# Mutating a nanobody against a Bradyrhizobium carboxylesterase family protein

The target is a carboxylesterase family protein from Bradyrhizobium, possibly one domain of it.

Target sequence: MAGGAEDMGAIVQWVAENIALRGGDPKRIFLMGQSAGALHVASYVAHGEFHKVKGGGLAGAIMVSGIYDLTASPAGDAELAYYGSDPSRYAERSSLQGLVASPIPFLITAAELDPPRFVEQFELMKQASCKRPSGCARSFMLSQHSHMSEVYAINTPDTRLTDEILEFVKSVK

Starting nanobody, numbered sequentially along the chain: QVQLVESGGGLVQAEGSLRLSCLVSGDASDAIYMGWYRQAPGKQREFVARIFFNGDTSYADSVRGRFTISKDNSKKTLYLQMGSLQPEDTAVYYCRLVSRRDYWGQGTQVTVSS

Computed backbone of the complex, before any changes:
């Protein structure tokens, strides 16, 4: 968990320092992740100790079917294997509190047919995000999609996910 | 700096009712949500109900329709009204407050006899 978010810090710093030489805008860096990737993006946004660029270096973050509060439900075998064997550490590893505190804009999504844990996390983060000084985070549920089909639909006639992502990106700055 | 103290547990007959209370001391103004969890012997602690700072609630499927979470901000107290109790509801019930930090109470025993 910490290693992935720390690596993102180094990557964001490199992009911020170098992308202009390649025609990009260092003030328009977005991070996107799905499933485990969303967990790492959330951790990066939530935990300032990983930021090598002041403020985190992101214009926004996009988290698709993420897990934000590791303590929201009991830890099963999969959770212990993935998040670590000591559930007492899950509160400090959770991103929920840091996402609520963060000034970085973010978009959260989930698939209607996701495993219940992801749908529960989406609803929890959606509701919690309204505590942010900036108000509720942009969110939407992808109807008639599953954990896998939501990303496999990218570049198909089903443009719902990409449309929402592009609208979010355009709405920032 | 935040402390949570549960009360109201005890022995109750099946189909009976019980109300748990959780007194919050300290500064909880930054709370994102509060909730109730339970742990039966030999099982993992499981989610029961939560209430967000704005009053929105959610429930585990196993208790939906039978339990009601609420809070009284003037008394700094979180409640769990439990109805239609069954032996399967027997557990230690814990109050939780999620803010910048994660706070748990020490728990209160609920025992439902048949």
């Amino acid at each position: 968990m910490a290693g992935g978010a720390e690596d993102m810090g180094a990557i964001v710093q490199w992009v911020a320092e170098n992308i202009a030489l390649r025609g990009g805008d260092p003030k328009r860096i977005f991070l996107m992740g799905q499933s485990a990737g969303a967990l790492h993006v959330a951790s990066y946004v939530a935990h300032g100790e990983f930021h090598k660029v002041k403020g985190g270096g992101l214009a926004g973050a996009i988290m698709v079917s993420g897990i934000y509060d590791l303590t929201a439900s009991p830890a099963g075998d999969a959770e212990l294997a993935y998040y670590g064997s000591d559930p007492s550490r899950y509160a400090e590893r959770s991103s929920l509190q840091g996402l609520v505190a963060s000034p970085i804009p973010f978009l959260i999504t989930a698939a209607e047919l996701d495993p219940p844990r992801f749908v529960e996390q989406f609803e929890l983060m959606k509701q919690a995000s309204c505590k942010r000084p900036s108000g509720c985070a942009r969110s939407f549920m992808l109807s008639q999609h599953s954990h896998m089909s939501e990303v496999y639909a990218i570049n198909t006639p089903d443009t719902r996910l990409t449309d929402e992502i592009l609208e979010f990106v355009k709405s920032v700055k | 700096q935040v402390q949570l103290v549960e009360s109201g547990g005890g022995l109750v007959q099946a189909e009976g009712s019980l109300r748990l209370s959780c007194l919050v001391s300290g500064d909880a103004s930054d709370a994102i949500y509060m909730g109730w969890y339970r742990q039966a012997p030999g099982k993992q602690r499981e989610f029961v109900a939560r209430i967000f700072f704005n009053g929105d609630t959610s429930y585990a499927d196993s208790v939906r329709g039978r339990f009601t979470i609420s809070k009284d901000n003037s008394k700094k107290t979180l409640y769990l009204q439990m109805g239609s109790l069954q032996p399967e509801d027997t557990a230690v019930y814990y109050c939780r407050l999620v803010s910048r930090r994660d706070y748990w109470g020490q728990g209160t025993q609920v025992t439902v006899s048949s």

Both the structures and the binding outcomes described here were computed from models of the nanobody with its target; nothing was measured.

## Arg50 to Val with Asp56 to Asn

The first step changed two CDR2 residues of the binder, Arg50 to Val and Asp56 to Asn. The pair was predicted to be badly damaging, so the starting design remained the parent. In that parent, Arg50 lay against the target's Leu124, and Asp56 only grazed Gln127. The variant's modeled placement was too uncertain to read contacts from. Val is shorter than Arg and uncharged, so lost reach over Leu124 may have contributed.

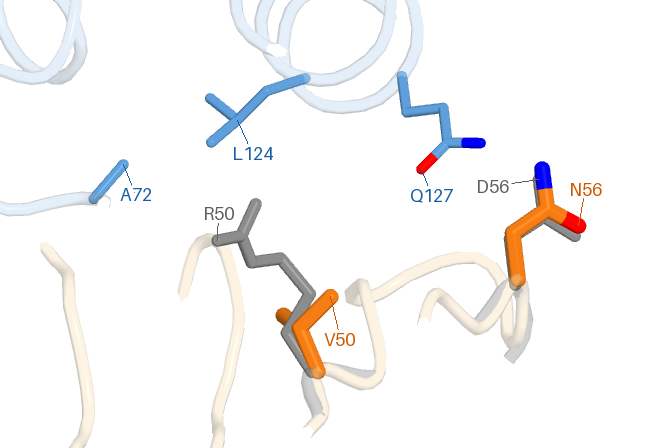
Close-up of binder mutations Arg50 to Val and Asp56 to Asn, old side chains gray and new ones orange, laid onto the parent's pose, with target Ala72, Leu124 and Gln127 in blue. Here and below, any dashes link polar atoms that lie close in one sampled model; the text goes by what most predictions agree on, which may be fewer bonds.

## Ser99 to Arg with Arg100 to Lys

Next came two neighbors in CDR3, Ser99 to Arg and Arg100 to Lys. Together they outperformed the parent in silico and were carried forward. The contacts do not explain why. Ser99 had made a backbone hydrogen bond to the target's Gln97, whereas Arg99 merely brushed that residue. Position 100 touched Gln97 lightly both before and after, and kept its positive charge.

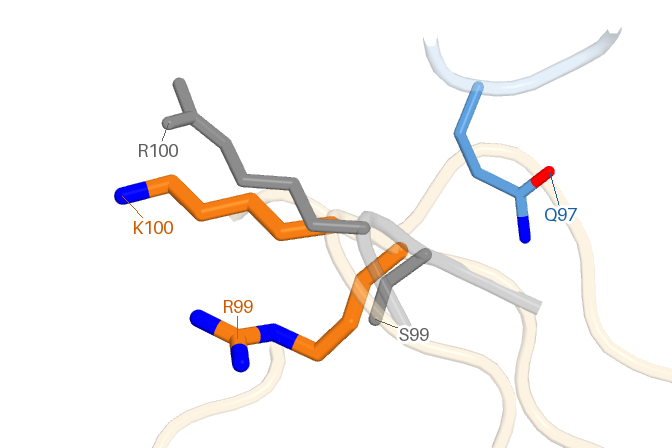
Close-up of binder mutations Ser99 to Arg and Arg100 to Lys, with target Gln97.

## Tyr33 to Pro with Arg99 to Ser

This step paired Tyr33 to Pro in CDR1 with Arg99 to Ser in CDR3. The result was far inferior by the score, and the parent stood. Tyr33 had hydrogen-bonded to the target's Asp69 and packed against Leu124. No trustworthy pose emerged for the variant, but Pro has neither an aromatic ring nor a hydroxyl, so it probably could not replace either contact.

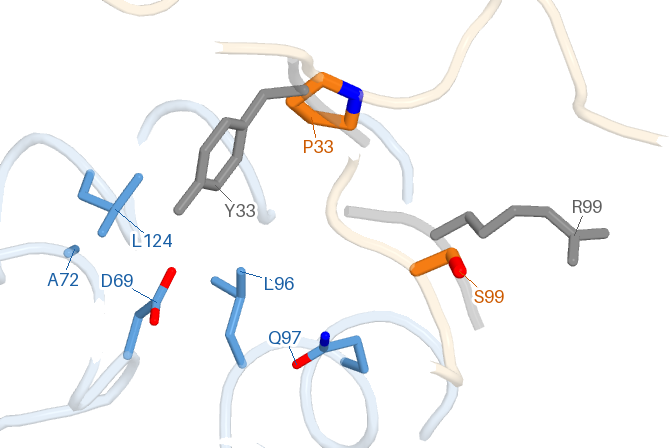
Close-up of binder mutations Tyr33 to Pro and Arg99 to Ser, laid onto the parent's pose, with target Asp69, Ala72, Leu96, Gln97 and Leu124.

## Arg99 to Ser with Asp102 to Thr

Here Arg99 went to Ser again, now alongside Asp102 to Thr, also in CDR3. The pair was predicted to be tolerated, scoring about level with the parent, and was not carried forward. Ser99 regained the backbone hydrogen bond to Gln97. Asp102 had rested on the target's Ala91; Thr102 hydrogen-bonded to Gln97 instead. The binder's Arg96 also gained a hydrogen bond to the backbone of Thr71. Why these additions brought no predicted benefit is not clear from the contacts.

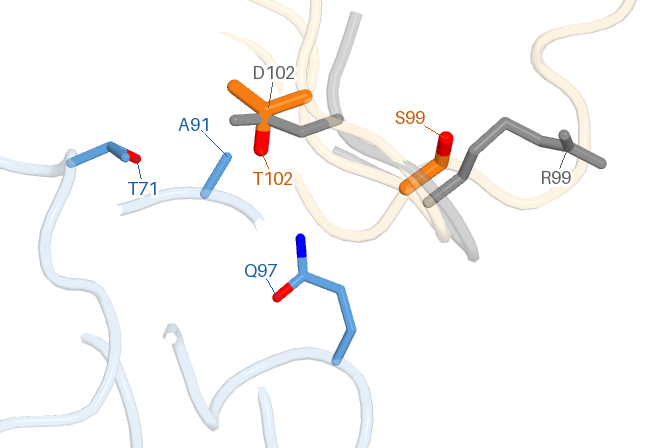
Close-up of binder mutations Arg99 to Ser and Asp102 to Thr, with target Thr71, Ala91 and Gln97.

## Phe53 to Gly with Asp102 to Ser

The next mutations were Phe53 to Gly in CDR2 and Asp102 to Ser in CDR3. Predicted binding fell sharply, and the parent was kept. Phe53 had covered the target's Cys130 and Lys131, while Asp102 sat against Ala91. The variant's pose was too unsure to show what replaced those contacts. Gly has no side chain, so the loss of Phe53's aromatic surface is a likely contributor.

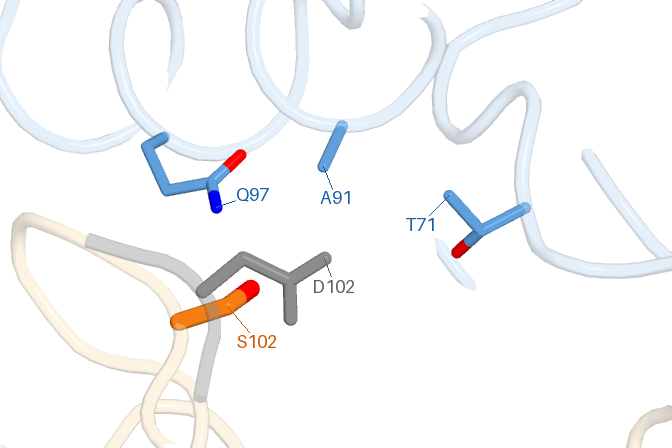
Close-up of binder mutation Asp102 to Ser, with target Thr71, Ala91 and Gln97.

## Lys100 to Leu with Asp102 to Ser

Asp102 to Ser returned, this time with Lys100 to Leu beside it in CDR3. The combination underperformed the parent in silico and was set aside. Leu100 still only skimmed Gln97, and Ser102 lost the hold on Ala91. Elsewhere, the binder's Tyr37 came away from Ala72, and Arg96 gave up its salt bridge with Asp69 for a hydrogen bond to the backbone of Thr71. Losing that pairing of opposite charges may account for part of the drop.

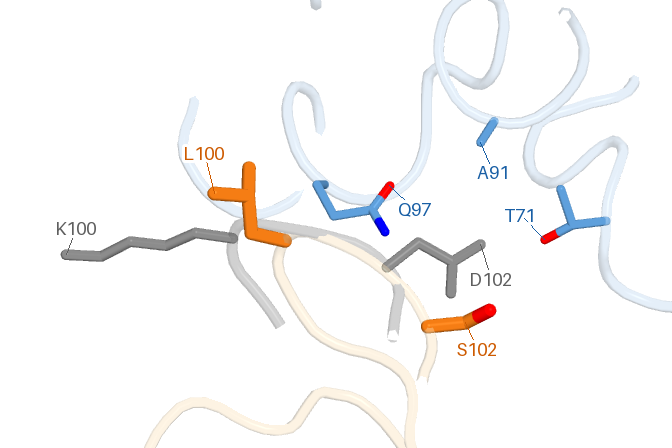
Close-up of binder mutations Lys100 to Leu and Asp102 to Ser, with target Thr71, Ala91 and Gln97.

## Asp30 to Trp with Lys100 to Leu

This step joined Asp30 to Trp in CDR1 with Lys100 to Leu in CDR3. It was predicted to diminish binding severely, leaving the parent in place. Asp30 had made slight contact with the target's Lys131, and Lys100 with Gln97. The model did not settle on a dependable pose. One plausible factor is that Trp replaced a small acidic residue near a lysine with a bulky neutral one.

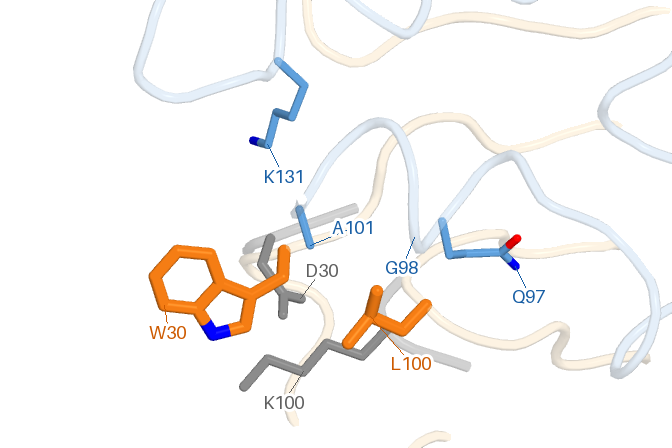
Close-up of binder mutations Asp30 to Trp and Lys100 to Leu, laid onto the parent's pose, with target Gln97, Gly98, Ala101 and Lys131.

## Tyr33 to Phe with Arg101 to Ser

Now Tyr33 became Phe in CDR1 and Arg101 became Ser in CDR3. The pair was predicted to be advantageous and became the new parent. Phe33 gave up the hydrogen bond to Asp69 but packed on both Leu96 and Leu124 of the target. Residue 101 stayed in faint contact with Gln97. In addition, the binder's Ile32 reached Lys131, and Arg45 hydrogen-bonded to the backbone of Thr71. Phe, lacking the hydroxyl, may simply suit the two leucines better.

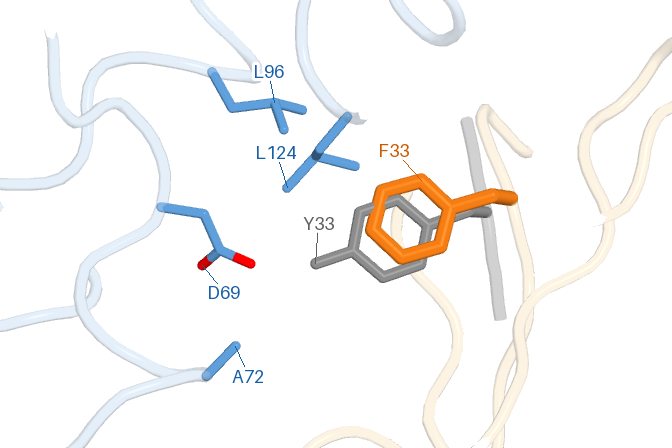
Close-up of binder mutation Tyr33 to Phe, with target Asp69, Ala72, Leu96 and Leu124.

## Phe52 to Trp with Phe53 to Ser

Two adjacent CDR2 residues changed together, Phe52 to Trp and Phe53 to Ser. By the score the variant was far inferior, so the parent carried on. Trp52 kept Phe52's packing on Leu124, Gln127 and Ala128 and added a hydrogen bond to Gln127. Ser53 exchanged packing on Cys130 and Lys131 for a hydrogen bond to Lys131. Arg45 also lost its bond to the Thr71 backbone. A small polar Ser probably could not make up for the surface Phe53 had covered.

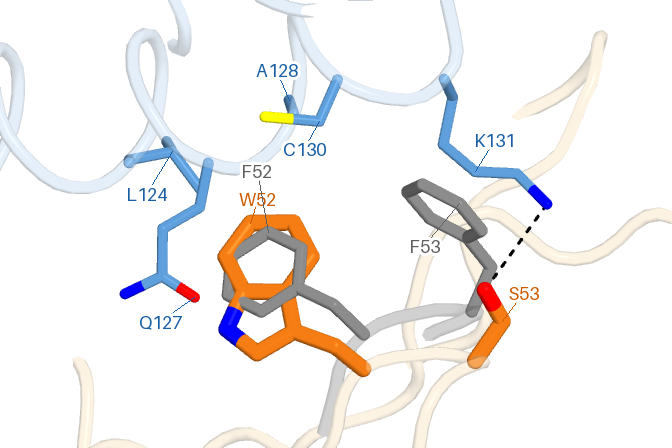
Close-up of binder mutations Phe52 to Trp and Phe53 to Ser, with target Leu124, Gln127, Ala128, Cys130 and Lys131.

## Arg99 to Ser with Asp102 to Asn

Back in CDR3, Arg99 to Ser was combined with Asp102 to Asn. This was predicted to boost binding, and the variant became the parent. The contacts alone would not have suggested it. Ser99 touched Gln97 as lightly as Arg99 had, while Asn102 lost Asp102's hydrogen bond to Thr71 and made only passing contact with Ala91 and Gln97. Asn is close to Asp in size but uncharged, so removing a negative charge may have helped.

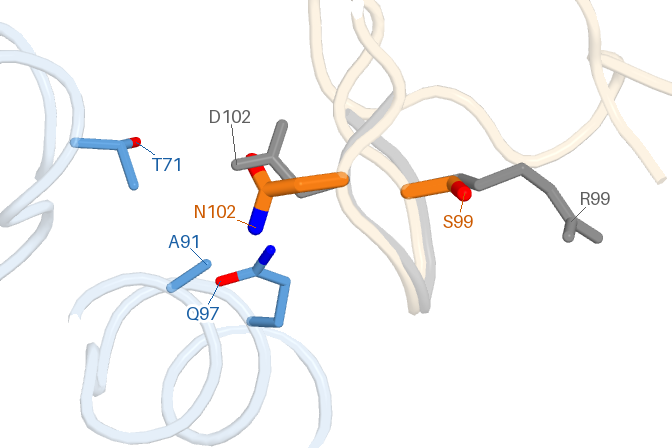
Close-up of binder mutations Arg99 to Ser and Asp102 to Asn, with target Thr71, Ala91 and Gln97.

## Phe33 to Tyr with Asn102 to Asp

This step reversed two earlier changes, Phe33 to Tyr and Asn102 to Asp. The outcome was a steep predicted loss, and the parent held. Tyr33 recovered the hydrogen bond to Asp69 and stayed on Leu96 but left Leu124; Asp102 had no lasting contact. Ser29 and Ala31 gained backbone hydrogen bonds to Lys131, and Tyr37 bonded to the backbone of Ala72. Against that, Ile32 left Lys131, Val98 left Gln97, and Arg96 lost its salt bridge with Asp69. The new hydrogen bonds apparently did not repay the lost charge pairing and packing.

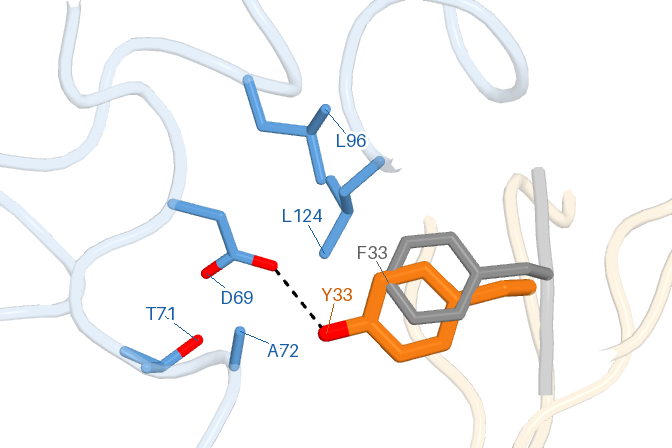
Close-up of binder mutation Phe33 to Tyr, with target Asp69, Thr71, Ala72, Leu96 and Leu124.

## Phe33 to Thr with Arg50 to Tyr

Phe33 to Thr in CDR1 was tried with Arg50 to Tyr in CDR2. The pair was predicted to be strongly damaging and was dropped. Phe33 had packed on Leu96 and Leu124, and Arg50 on Leu124. With no reliable pose, the new contacts are unknown, but Thr is small and partly polar, a poor substitute for an aromatic ring beside leucines.

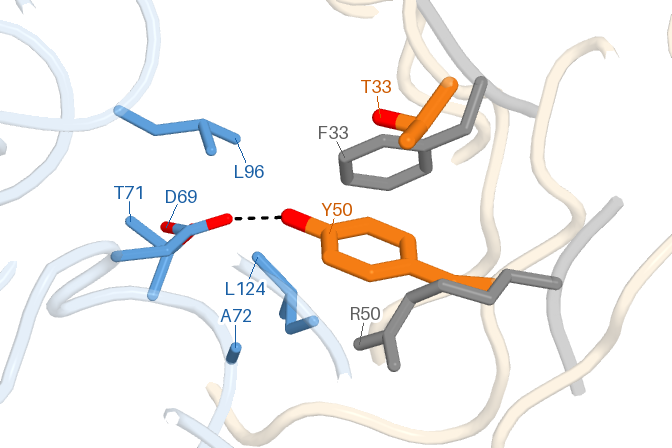
Close-up of binder mutations Phe33 to Thr and Arg50 to Tyr, with target Asp69, Thr71, Ala72, Leu96 and Leu124.

## Ala31 to Glu with Phe53 to Gly

Ala31 to Glu in CDR1 accompanied Phe53 to Gly in CDR2. The variant greatly underperformed in silico, and the parent was retained. Glu31 made no more than Ala31's light contact with Lys131, despite its opposite charge. Gly53 held nothing steadily, and Phe52 lost Leu124, though Ser58 gained a hydrogen bond to Gln127. The missing aromatic side chain at 53 is the likeliest weakness.

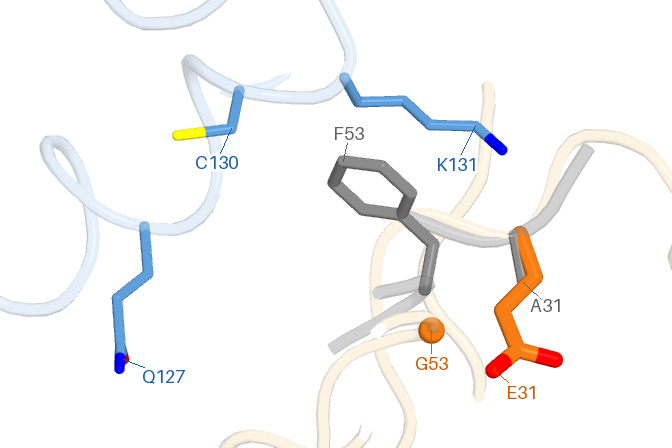
Close-up of binder mutations Ala31 to Glu and Phe53 to Gly, with target Gln127, Cys130 and Lys131.

## Asp30 to Asn with Phe52 to Leu

Asp30 to Asn in CDR1 came with Phe52 to Leu in CDR2. Predicted binding was much poorer, so the parent stayed. Asn30 touched Lys131 as faintly as Asp30 had. Leu52 kept Leu124 and Gln127 but lost Ala128. Ile32 gained packing on Leu96, and Tyr37 both packed on and hydrogen-bonded to Thr71. Leu's smaller, non-aromatic side chain may have filled the site less well.

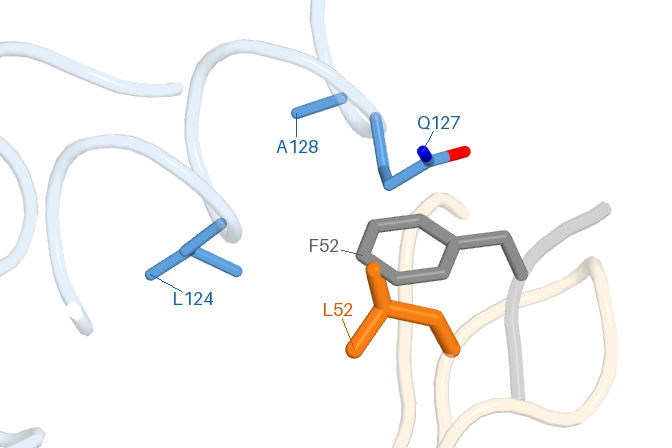
Close-up of binder mutation Phe52 to Leu, with target Leu124, Gln127 and Ala128.

## Ile32 to Phe with Arg50 to Met

Ile32 to Phe in CDR1 was joined by Arg50 to Met in CDR2. The change was far inferior by the score and went no further. Ile32 had packed on Val100, Ala128 and Lys131, and Arg50 on Leu124. The variant's pose was not dependable. Phe is bulkier than Ile and may have fitted poorly there.

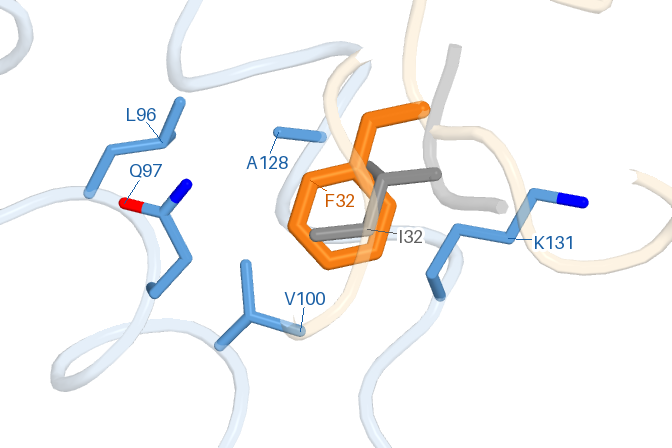
Close-up of binder mutation Ile32 to Phe, with target Leu96, Gln97, Val100, Ala128 and Lys131.

## Phe33 to Tyr with Arg50 to Tyr

Tyr was placed at both 33 and 50. The double mutant was predicted to diminish binding heavily, and the parent was kept. Tyr33 bonded to Asp69 and held Leu124 but not Leu96; Tyr50 still packed on Leu124. Ala31 gained a backbone hydrogen bond to Lys131, and Asn102 one to Gln97. These contacts do not account for so large a drop.

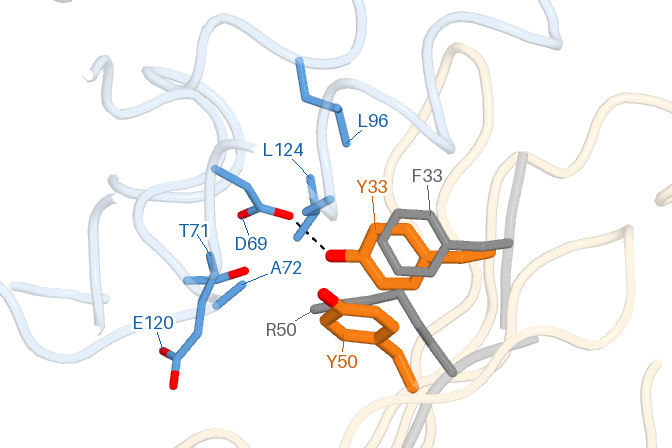
Close-up of binder mutations Phe33 to Tyr and Arg50 to Tyr, with target Asp69, Thr71, Ala72, Leu96, Glu120 and Leu124.

## Arg50 to Val with Asp56 to Tyr

Arg50 to Val was repeated, now with Asp56 to Tyr in CDR2. It was again predicted to be severely damaging, and the parent was unchanged. Arg50's packing on Leu124 and Asp56's light touch on Gln127 could not be compared with anything new, because the pose was unreliable. As before, Val's shorter, uncharged side chain is a possible cause.

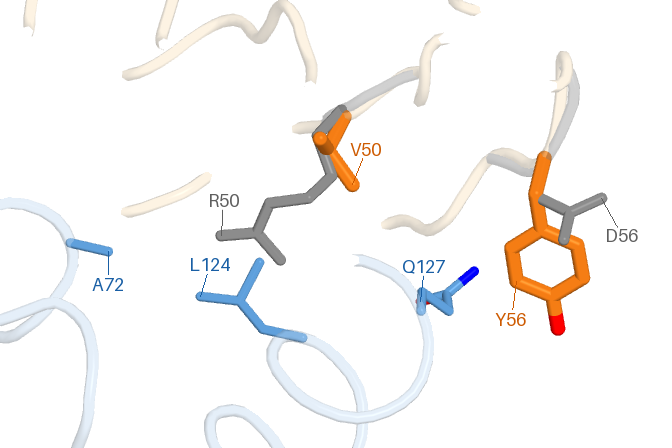
Close-up of binder mutations Arg50 to Val and Asp56 to Tyr, laid onto the parent's pose, with target Ala72, Leu124 and Gln127.

## The best design

The overall best was the variant that introduced Ser99 and Asn102. Relative to the start it carries Phe33, Lys100, Ser101 and Asn102, and it is predicted to bind far better.

Final sequence: QVQLVESGGGLVQAEGSLRLSCLVSGDASDAIFMGWYRQAPGKQREFVARIFFNGDTSYADSVRGRFTISKDNSKKTLYLQMGSLQPEDTAVYYCRLVSKSNYWGQGTQVTVSS

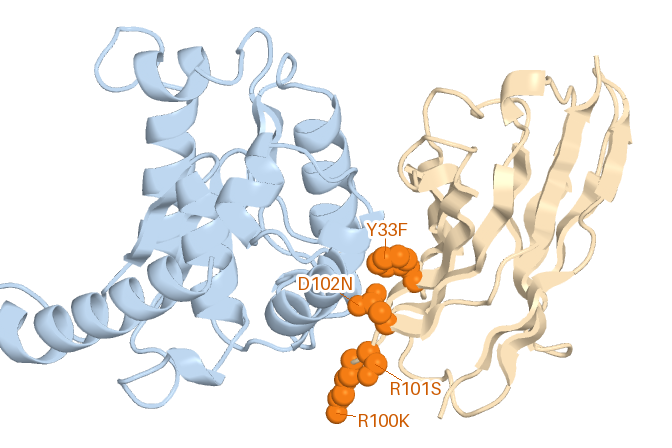
The whole final complex, target pale blue and binder pale orange, with the side chains that differ from the start as orange spheres.

## What this target wants from a binder

Every mutation was tested in a pair, so these lessons describe what the predictions favor, not proven single effects.

At 33, they favor Phe, packed on the target's Leu96 and Leu124. Pro and Thr fared badly, and Tyr trailed even when it bonded to Asp69. At 52 and 53, they favor keeping both Phe residues, which cover the stretch from Leu124 to Lys131. Avoid Gly or Ser at 53; Trp or Leu at 52 appeared only in losing pairs.

At 50, Arg is the safest choice: Val, Tyr and Met all came with large predicted losses, though packing on Leu124 alone does not explain this. Ile32 suits its pocket of Val100, Ala128 and Lys131, and Phe there did poorly in its one test.

Arg96, which forms a salt bridge with Asp69, and Val98, which packs on Gln97, were never mutated. Keeping them is sensible, since variants that lost the salt bridge scored worse.

Residues 99 to 102 are more forgiving. Asn at 102 looks best, Thr was tolerated, and Ser appeared only in losing pairs. Light contacts there predicted little, so a new hydrogen bond should not be taken as a gain in itself.